# Mutations in a minibinder against an SCP2 domain-containing protein

A leucine on a target helix, touched by both interface helices of the starting binder, is the landmark of this site. The target is an SCP2 domain-containing protein from Candidatus Marsarchaeota, and the design is an 85-residue minibinder.

Target sequence: MSAFTRIYVTIWLILFVSQTSKLLFPSKEWAQAFTQELEHDQDFKKVASGWAWRVVVRITELPDELAKSFGSKSIGLMLDLLNSKCVECKLVSEKEAAKIPYKLTASYNVWLKVLKQELEPYQALVTGKINLRGDLPRITRFSDAALMIVRAMAKVGCSN

Starting binder: NDDEDVSEEELEEAYQEILRIAFLADYIKEKLKKGSSEEEKEKSIRQLKNALRIIRYLSRRFGKYYKESIEYVEKRILELLKILQ

Computed backbone of the complex, before any changes:
């Protein structure tokens, strides 16, 4: 097998794996993939040292099909973080999400733009398309960790 | 510094502006680590100087509400300006 053939096969495998590994957002399988993405992110571990708070990704304005499936137009993806390690990541109801003090909130369509890399995470946060809410002194000290959470979401992507 | 009552809408706007400035500082710091052209450095200086004016305004109007965050973000801006200038 020539060097050029190996290069083409490698590129094809990367494209094929990327296509087949994409998951529906939001889902339990997506949450598991996101957990693994954060656990392997060495930059996140460095900047999230000392972070021991729950964060919820709130997804509003769910399309009708998903809203029927979840029983609500909004749902949360709860991240239980301890020193940059995601101890648990799971789907939670809007009622449960409302009780979690650190929130990243955007509509379903905004999240999809981020996951499809059509909207850059920094730009989404700085323009307020993703709304970050919580204790301001802590958020400002860990703002780069919040940015990396959204970037990790974009790395997982979606099949939607 | 201002003892006047401020509306919840004004407090929310200040909250979000402080946070946006924190993200700007993080973004600029990241660009500097990756290497920046002279043109990119000049743009970053203009953005930070504008952010500094805004954060100092917020300190005068909302300082009793967000003192720690405003001081932290201002320090970050000044450190970056020192590196860039």
């Amino acid at each position: 097998m020539s060097a050029f053939t190996r290069i083409y096969v490698t590129i094809w495998l990367i494209l094929f794996v990327s296509q087949t590994s994409k998951l529906l957002f939001p889902s339990k399988e997506w949450a598991q993939a996101f957990t693994q993405e954060l656990e392997h992110d060495q930059d996140f571990k460095k900047v999230a040292s000392g972070w021991a708070w729950r964060v919820v990704v709130r997804i509003t304005e769910l399309p009708d099909e998903l809203a029927k499936s979840f029983g609500s137009k909004s749902i949360g993806l709860m991240l239980d973080l301890l020193n940059s390690k995601c101890v648990e990541c799971k789907l939670v109801s809007e009622k449960e999400a409302a009780k979690i003090p650190y929130k990243l909130t955007a509509s379903y369509n905004v999240w999809l733009k981020v996951l499809k890399q059509e909207l850059e995470p920094y730009q989404a946060l700085v323009t307020g398309k993703i709304n970050l809410r919580g204790d301001l002194p802590r958020i400002t000290r860990f703002s780069d960790a919040a940015l990396m959470i959204v970037r990790a979401m974009a790395k997982v992507g979606c099949s939607n | 510094n201002d003892d006047e009552d401020v509306s919840e809408e004004e407090l929310e706007e200040a909250y979000q502006e402080i946070l946006r400035i924190a993200f700007l500082a993080d973004y600029i710091k990241e660009k500097l680590k990756k290497g920046s052209s002279e043109e990119e450095k000049e743009k970053s200086i203009r953005q930070l100087k504008n952010a500094l004016r805004i954060i100092r305004y917020l300190s005068r109007r909302f300082g009793k509400y967000y003192k720690e965050s405003i001081e932290y973000v201002e320090k970050r801006i000044l450190e970056l300006l020192k590196i860039l200038q």

All structures and effects on binding are computed estimates, and none has been measured.

The landmark is target Leu136. Binder helix 1 runs from target Arg133, across a hydrophobic patch formed by Leu132, Ile139, Leu125 and Tyr122, to Asp144 and Arg151. Helix 2 lies against target Leu136, Pro137, Thr140 and Arg141. Each trial mutates the incumbent, the best binder so far. Residues numbered above 85 always belong to the target.

## Trial 1: Q16K and A22F

With Q16K and A22F, computed binding goes down sharply. Binder Gln16 only grazes target residues 131 to 133, and Ala22 sits lightly against Thr140 and Ser143. The variant cannot be placed reliably on the target. A phenyl ring may not fit at position 22, although the two mutations are not separated here.

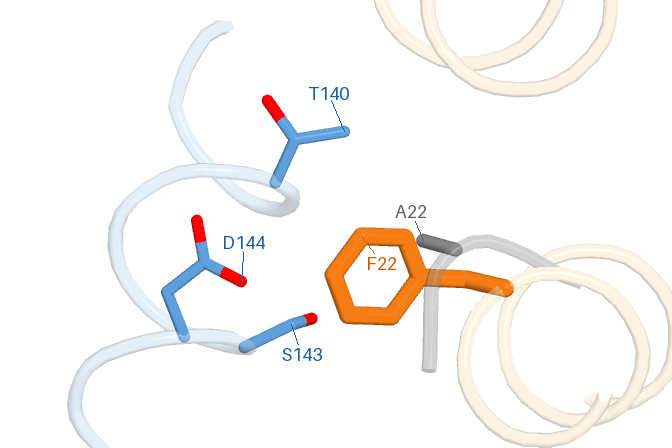
A22F beside target Thr140, Ser143 and Asp144, with the old side chain gray, the new one orange and target residues blue. Each close-up shows one of several predicted models, with close polar atoms joined by dashes; the description keeps to bonds found in a majority of the models.

## Trial 2: D26A, Y27H, E30M and R76K

D26A, Y27H, E30M and R76K together increase predicted affinity, and the variant becomes the incumbent. Ala26 gives up hydrogen bonds to target Ser143 and Asp144 but removes a negative charge beside Asp144, which now forms a salt bridge with Lys76. Met30 trades a salt bridge with Arg151 for packing against Leu147, Met148 and Arg151, while His27 keeps the contact with Tyr122. Binder Lys33 also pairs with target Asp43. Better charge matching around Asp144 is a plausible cause, but no single mutation can be credited.

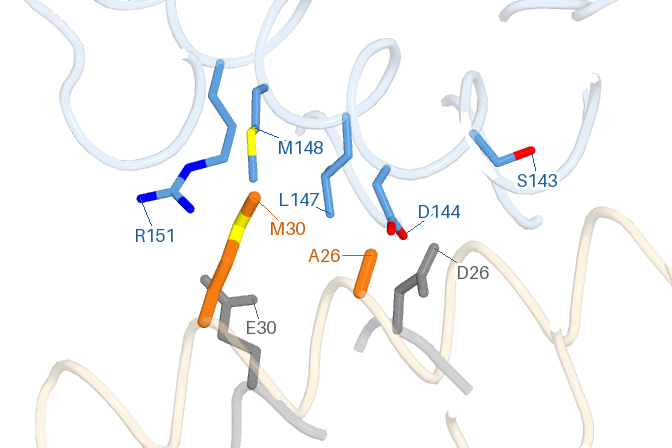
D26A and E30M with target Ser143, Asp144, Leu147, Met148 and Arg151.

## Trial 3: Y15H and L19R

The pair Y15H and L19R is computed to be strongly unfavorable. In the incumbent, Tyr15 lies against target Arg133 and Leu136 and hydrogen-bonds to the Gly134 backbone, while Leu19 meets Leu132 and Ile139. No dependable complex emerges for the variant, perhaps because histidine lacks tyrosine's reach and arginine brings charge into a hydrophobic patch.

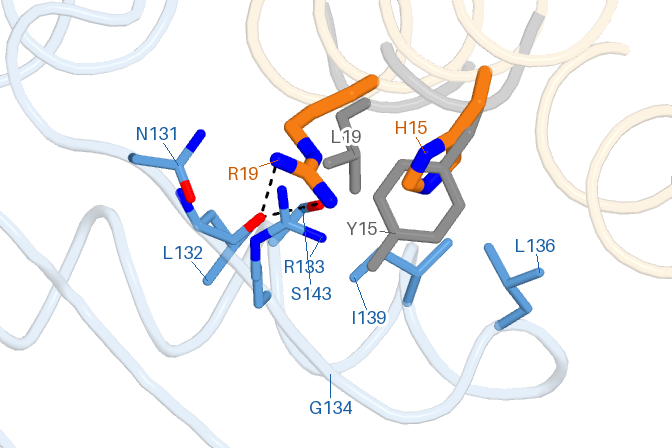
Y15H and L19R with target Leu132, Arg133, Gly134, Leu136 and Ile139.

## Trial 4: L19V, A22L, A26Q and E68L

Predicted affinity decreases greatly with L19V, A22L, A26Q and E68L. Val19 still reaches target Leu132 and Ile139, but position 22 switches from Thr140 to Ile139, Gln26 only brushes Asp144, and Leu68 loses Pro137. Binder Phe23 also leaves Tyr122, and Met30 leaves Leu147 and Met148, suggesting that added bulk displaces helix 1.

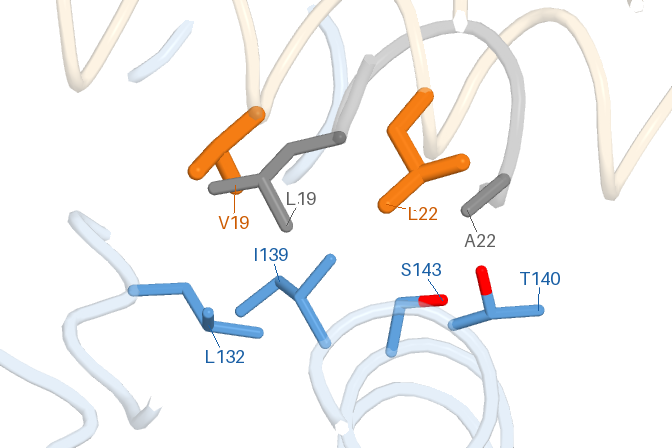
L19V and A22L with target Leu132, Ile139, Thr140 and Ser143.

## Trial 5: E12D and A22I

Computed binding goes down with E12D and A22I. Asp12 preserves the salt bridge to target Arg133, and Ile22 touches Ser143 as well as Thr140. However, Phe23 exchanges Tyr122 for Ala146, and binder Lys33 loses target Asp43. The branched isoleucine may nudge the helix, though the shorter acid could also contribute.

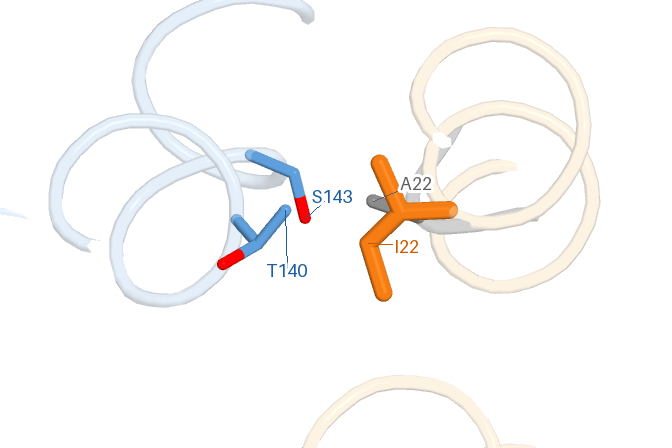
A22I beside target Thr140 and Ser143.

## Trial 6: F23E and E68K

F23E with E68K causes a large decrease in predicted affinity. The incumbent's Phe23 nestles among target Tyr122, Leu125, Leu132 and Ser143, and Glu68 rests on Pro137. The variant has no trustworthy bound arrangement. Burying a carboxylate in the ring's largely nonpolar site is a likely cost, with the share of Lys68 unknown.

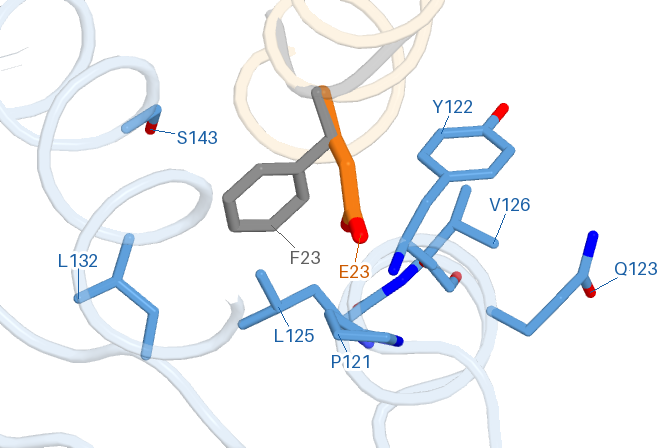
F23E, overlaid on the incumbent's pose, with target Tyr122, Leu125, Leu132 and Ser143.

## Trial 7: R20K

R20K leaves computed binding essentially unchanged, and the incumbent keeps arginine. Both side chains lean from helix 1 onto target Val126, so the contact probably relies on the aliphatic stem they share.

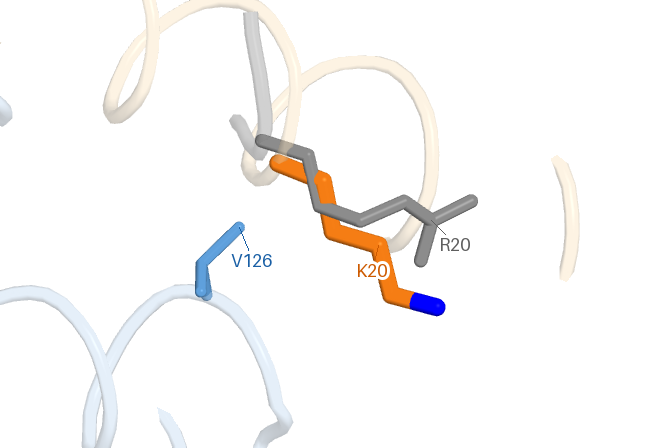
R20K beside target Val126.

## Trial 8: L19E and L24Y

Together, L19E and L24Y are computed to be highly unfavorable. Tyr24 makes fuller contact with target Tyr122 than leucine does, but Phe23 loses that ring. Glu19 stays against Leu132 and Ile139, where stripping water from its charge is likely to be costly. A retained contact need not be a chemically suitable one.

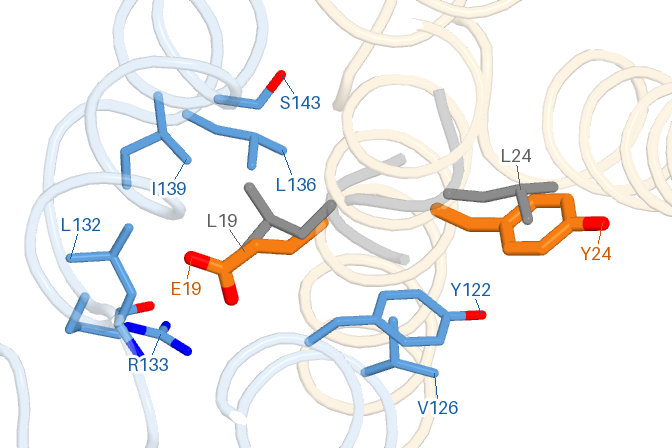
L19E and L24Y with target Tyr122, Leu132 and Ile139.

## Trial 9: E12D, R20E, A26G and K33E

With E12D, R20E, A26G and K33E, computed binding goes down steeply. Asp12 keeps target Arg133 and Glu20 keeps Val126, but Gly26 hardly reaches Asp144. Position 33 loses its salt bridge to target Asp43, along with its proximity to the like charge of target Lys46. The lost contacts and glycine's tendency to weaken helices may both matter.

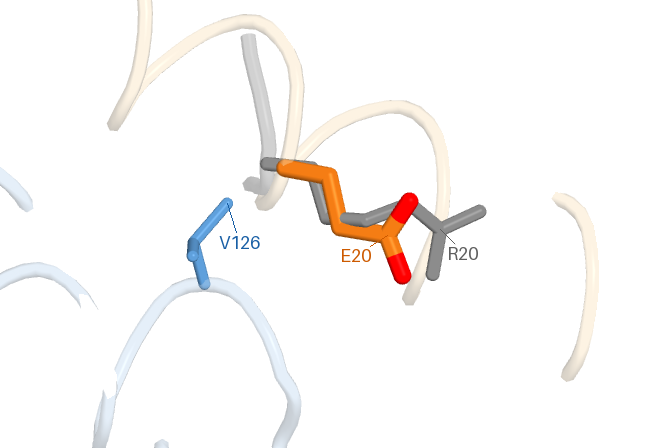
R20E beside target Val126.

## Trial 10: E68D

Predicted affinity holds about level with E68D, which is not retained. The shorter side chain on helix 2 nearly loses touch with target Pro137, suggesting that this contact contributes little.

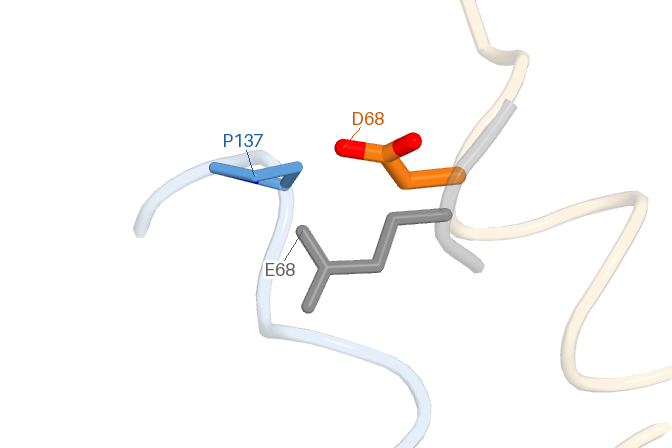
E68D beside target Pro137.

## Trial 11: E12Y and Y15N

E12Y and Y15N decrease predicted affinity. Tyr12 lies against target Arg133 and hydrogen-bonds to Asn131, but the salt bridge is gone. Asn15 keeps Leu136 while losing Arg133 and the Gly134 backbone bond, and Leu19 slips off Leu132. The new contacts apparently fall short of replacing the old ones.

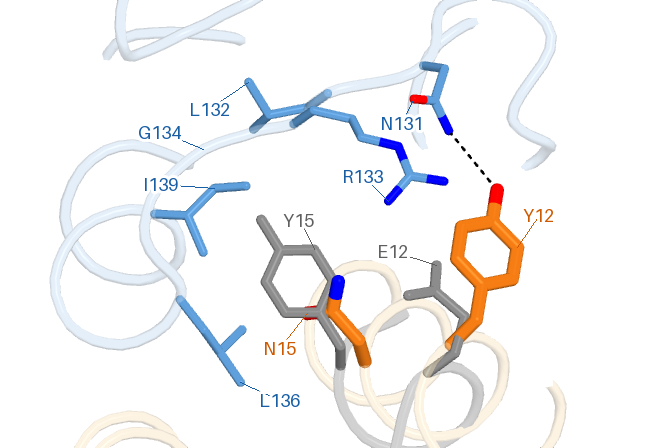
E12Y and Y15N with target Asn131, Arg133, Gly134 and Leu136.

## Trial 12: S69A

S69A is computed to be favorable and joins the incumbent. Ser69 on helix 2 only skims the surface around target Leu136, whereas alanine settles against that leucine. Binder Ile18 and Leu19 also close onto Leu136, and Lys29 pairs with Asp144 as Lys33 releases target Asp43. Removing the hydroxyl probably suits this nonpolar spot, and alanine also favors a helix.

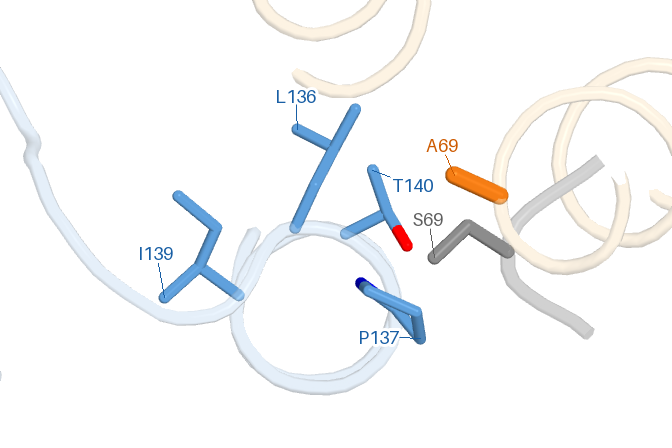
S69A with target Leu136, Pro137, Ile139 and Thr140.

## Trial 13: L19Q, H27I, Y66S and Y72E

Computed binding goes far down with L19Q, H27I, Y66S and Y72E. In the incumbent, Leu19 contacts target Leu136 and Ile139, His27 meets Tyr122, Tyr66 covers Leu136, and Tyr72 lies over Thr140 and Arg141. The variant's placement is uncertain. Loss of nonpolar surface from both helices may be responsible.

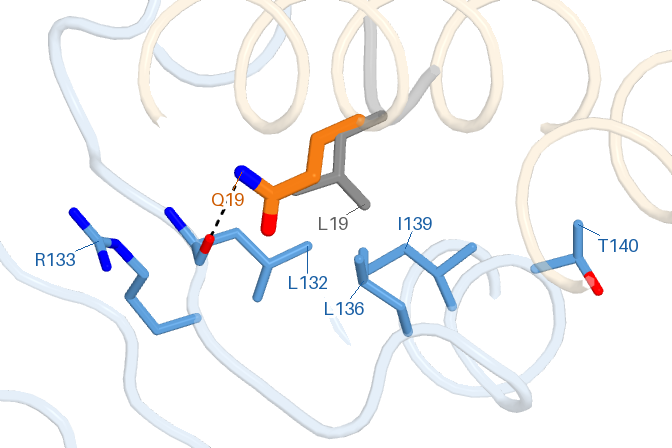
L19Q with target Leu132, Leu136 and Ile139.

## Trial 14: Y66R and A69F

Y66R combined with A69F sharply decreases predicted affinity. Arg66 still touches target Leu136, but Phe69 reaches instead to Ile139, Thr140 and Ser143. Ile18 and Leu19 lose Leu136, and Ala22 loses Thr140. Despite a new hydrogen bond from Tyr72 to Asp144, the pattern suggests that the ring props part of helix 1 away from the target.

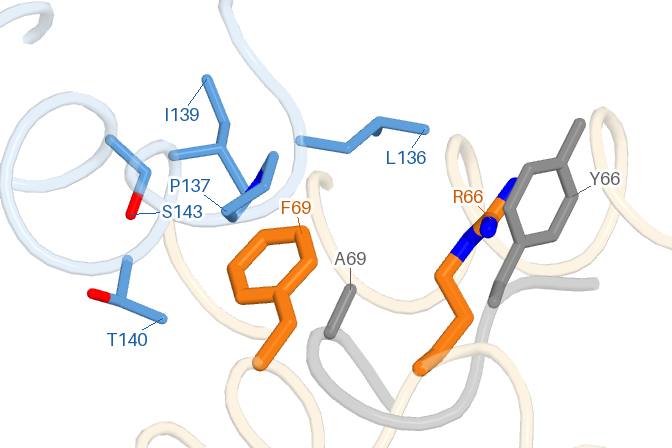
Y66R and A69F with target Leu136, Ile139, Thr140 and Ser143.

## Trial 15: E12I

On its own, E12I is computed to be unfavorable. Isoleucine cannot form the salt bridge to target Arg133 and finds no lasting contact, while Ile18, Leu19 and Ala69 all lose Leu136. The charge pair may therefore help seat the neighboring hydrophobic cluster.

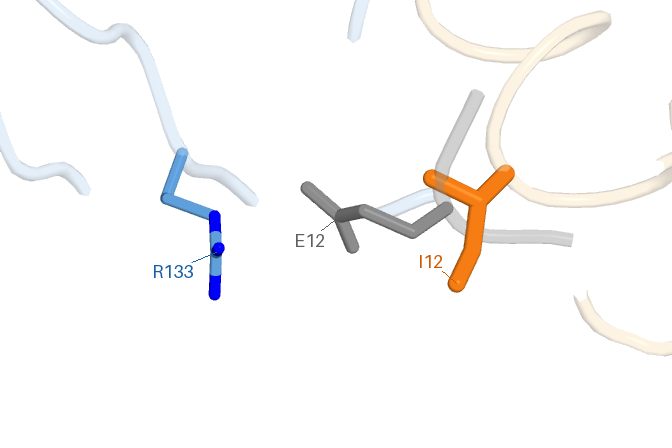
E12I beside target Arg133.

## Trial 16: K34D

With K34D, computed binding goes down. Lys34 on helix 1 sits near the like charge of target Arg151, but the aspartate scarcely reaches that arginine and forms no salt bridge with it. Elsewhere, Lys76 regains its pairing with Asp144. These contacts do not explain the decrease.

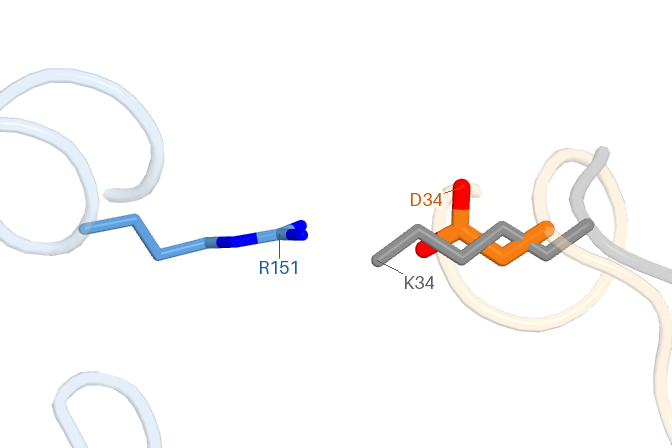
K34D beside target Arg151.

## Trial 17: A22H

A22H greatly decreases predicted affinity. The methyl group of Ala22 rests on target Thr140, and with histidine no reliable binding geometry is found. This single mutation points to limited room, consistent with the variants carrying phenylalanine, leucine or isoleucine here.

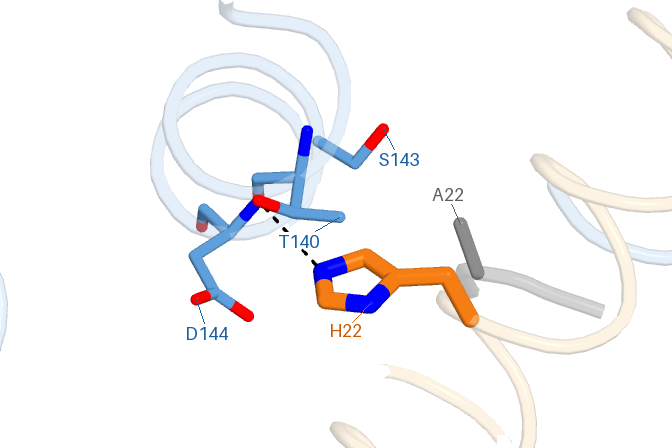
A22H with target Thr140, Ser143 and Asp144.

## Trial 18: A51G and Y72I

Computed binding goes up with A51G and Y72I, and both enter the incumbent. Ile72 keeps tyrosine's contacts with target Thr140 and Arg141 and adds Pro137. Ala69 also reaches Pro137, and Lys76 hydrogen-bonds to the backbone of Thr140 and Arg141. The smaller side chain may let helix 2 sit closer. Position 51 makes no persistent target contact before or after, but an indirect effect cannot be excluded.

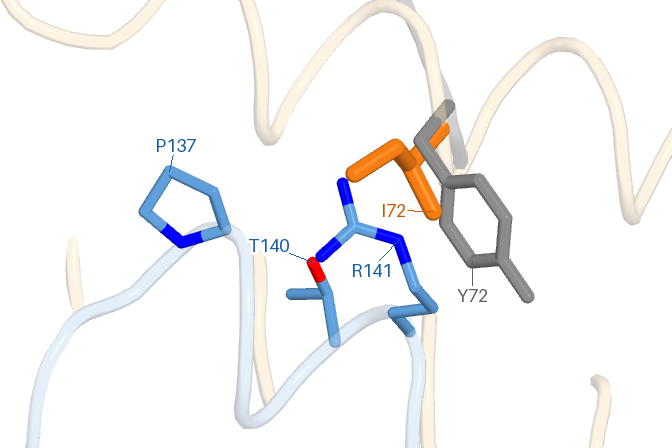
Y72I with target Pro137, Thr140 and Arg141.

## The design with D26A, Y27H, E30M, A51G, S69A, Y72I and R76K

The best design combines the mutations of trials 2, 12 and 18. Its predicted affinity is far above that of the start, and its interface is modelled with confidence.

Final binder: NDDEDVSEEELEEAYQEILRIAFLAAHIKMKLKKGSSEEEKEKSIRQLKNGLRIIRYLSRRFGKYYKEAIEIVEKKILELLKILQ

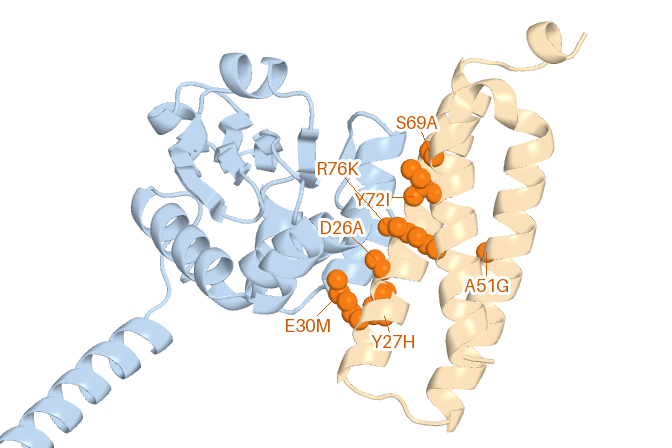
The final complex, with the target pale blue, the binder pale orange and side chains that differ from the start as orange spheres.

## What the predictions favor

The predictions favor a hydrophobic center, with binder Leu19 against target Leu132, Leu136 and Ile139, and Phe23 among Tyr122, Leu125 and Leu132. Tyr15 adds packing and a hydrogen bond to the Gly134 backbone. Every variant that alters these positions loses predicted affinity, although each carries other mutations too.

Small side chains are preferred where the helices approach the target. The evidence for alanine is direct at binder positions 22 and 69, and comes only from combinations at 26. Nonpolar Met30 and Ile72, also introduced in combinations, extend the packing.

At the edges, the favored design pairs an acid at position 12 with target Arg133, and offers Asp144 a neutral residue at 26 and lysines at 29 and 76. Conservative changes at 20 and 68 are tolerated. The predictions argue against bulk at 22 and probably 69, against charged or polar residues at 19 and 23, and against assuming that a charge reversal helps merely because a like charge lies nearby.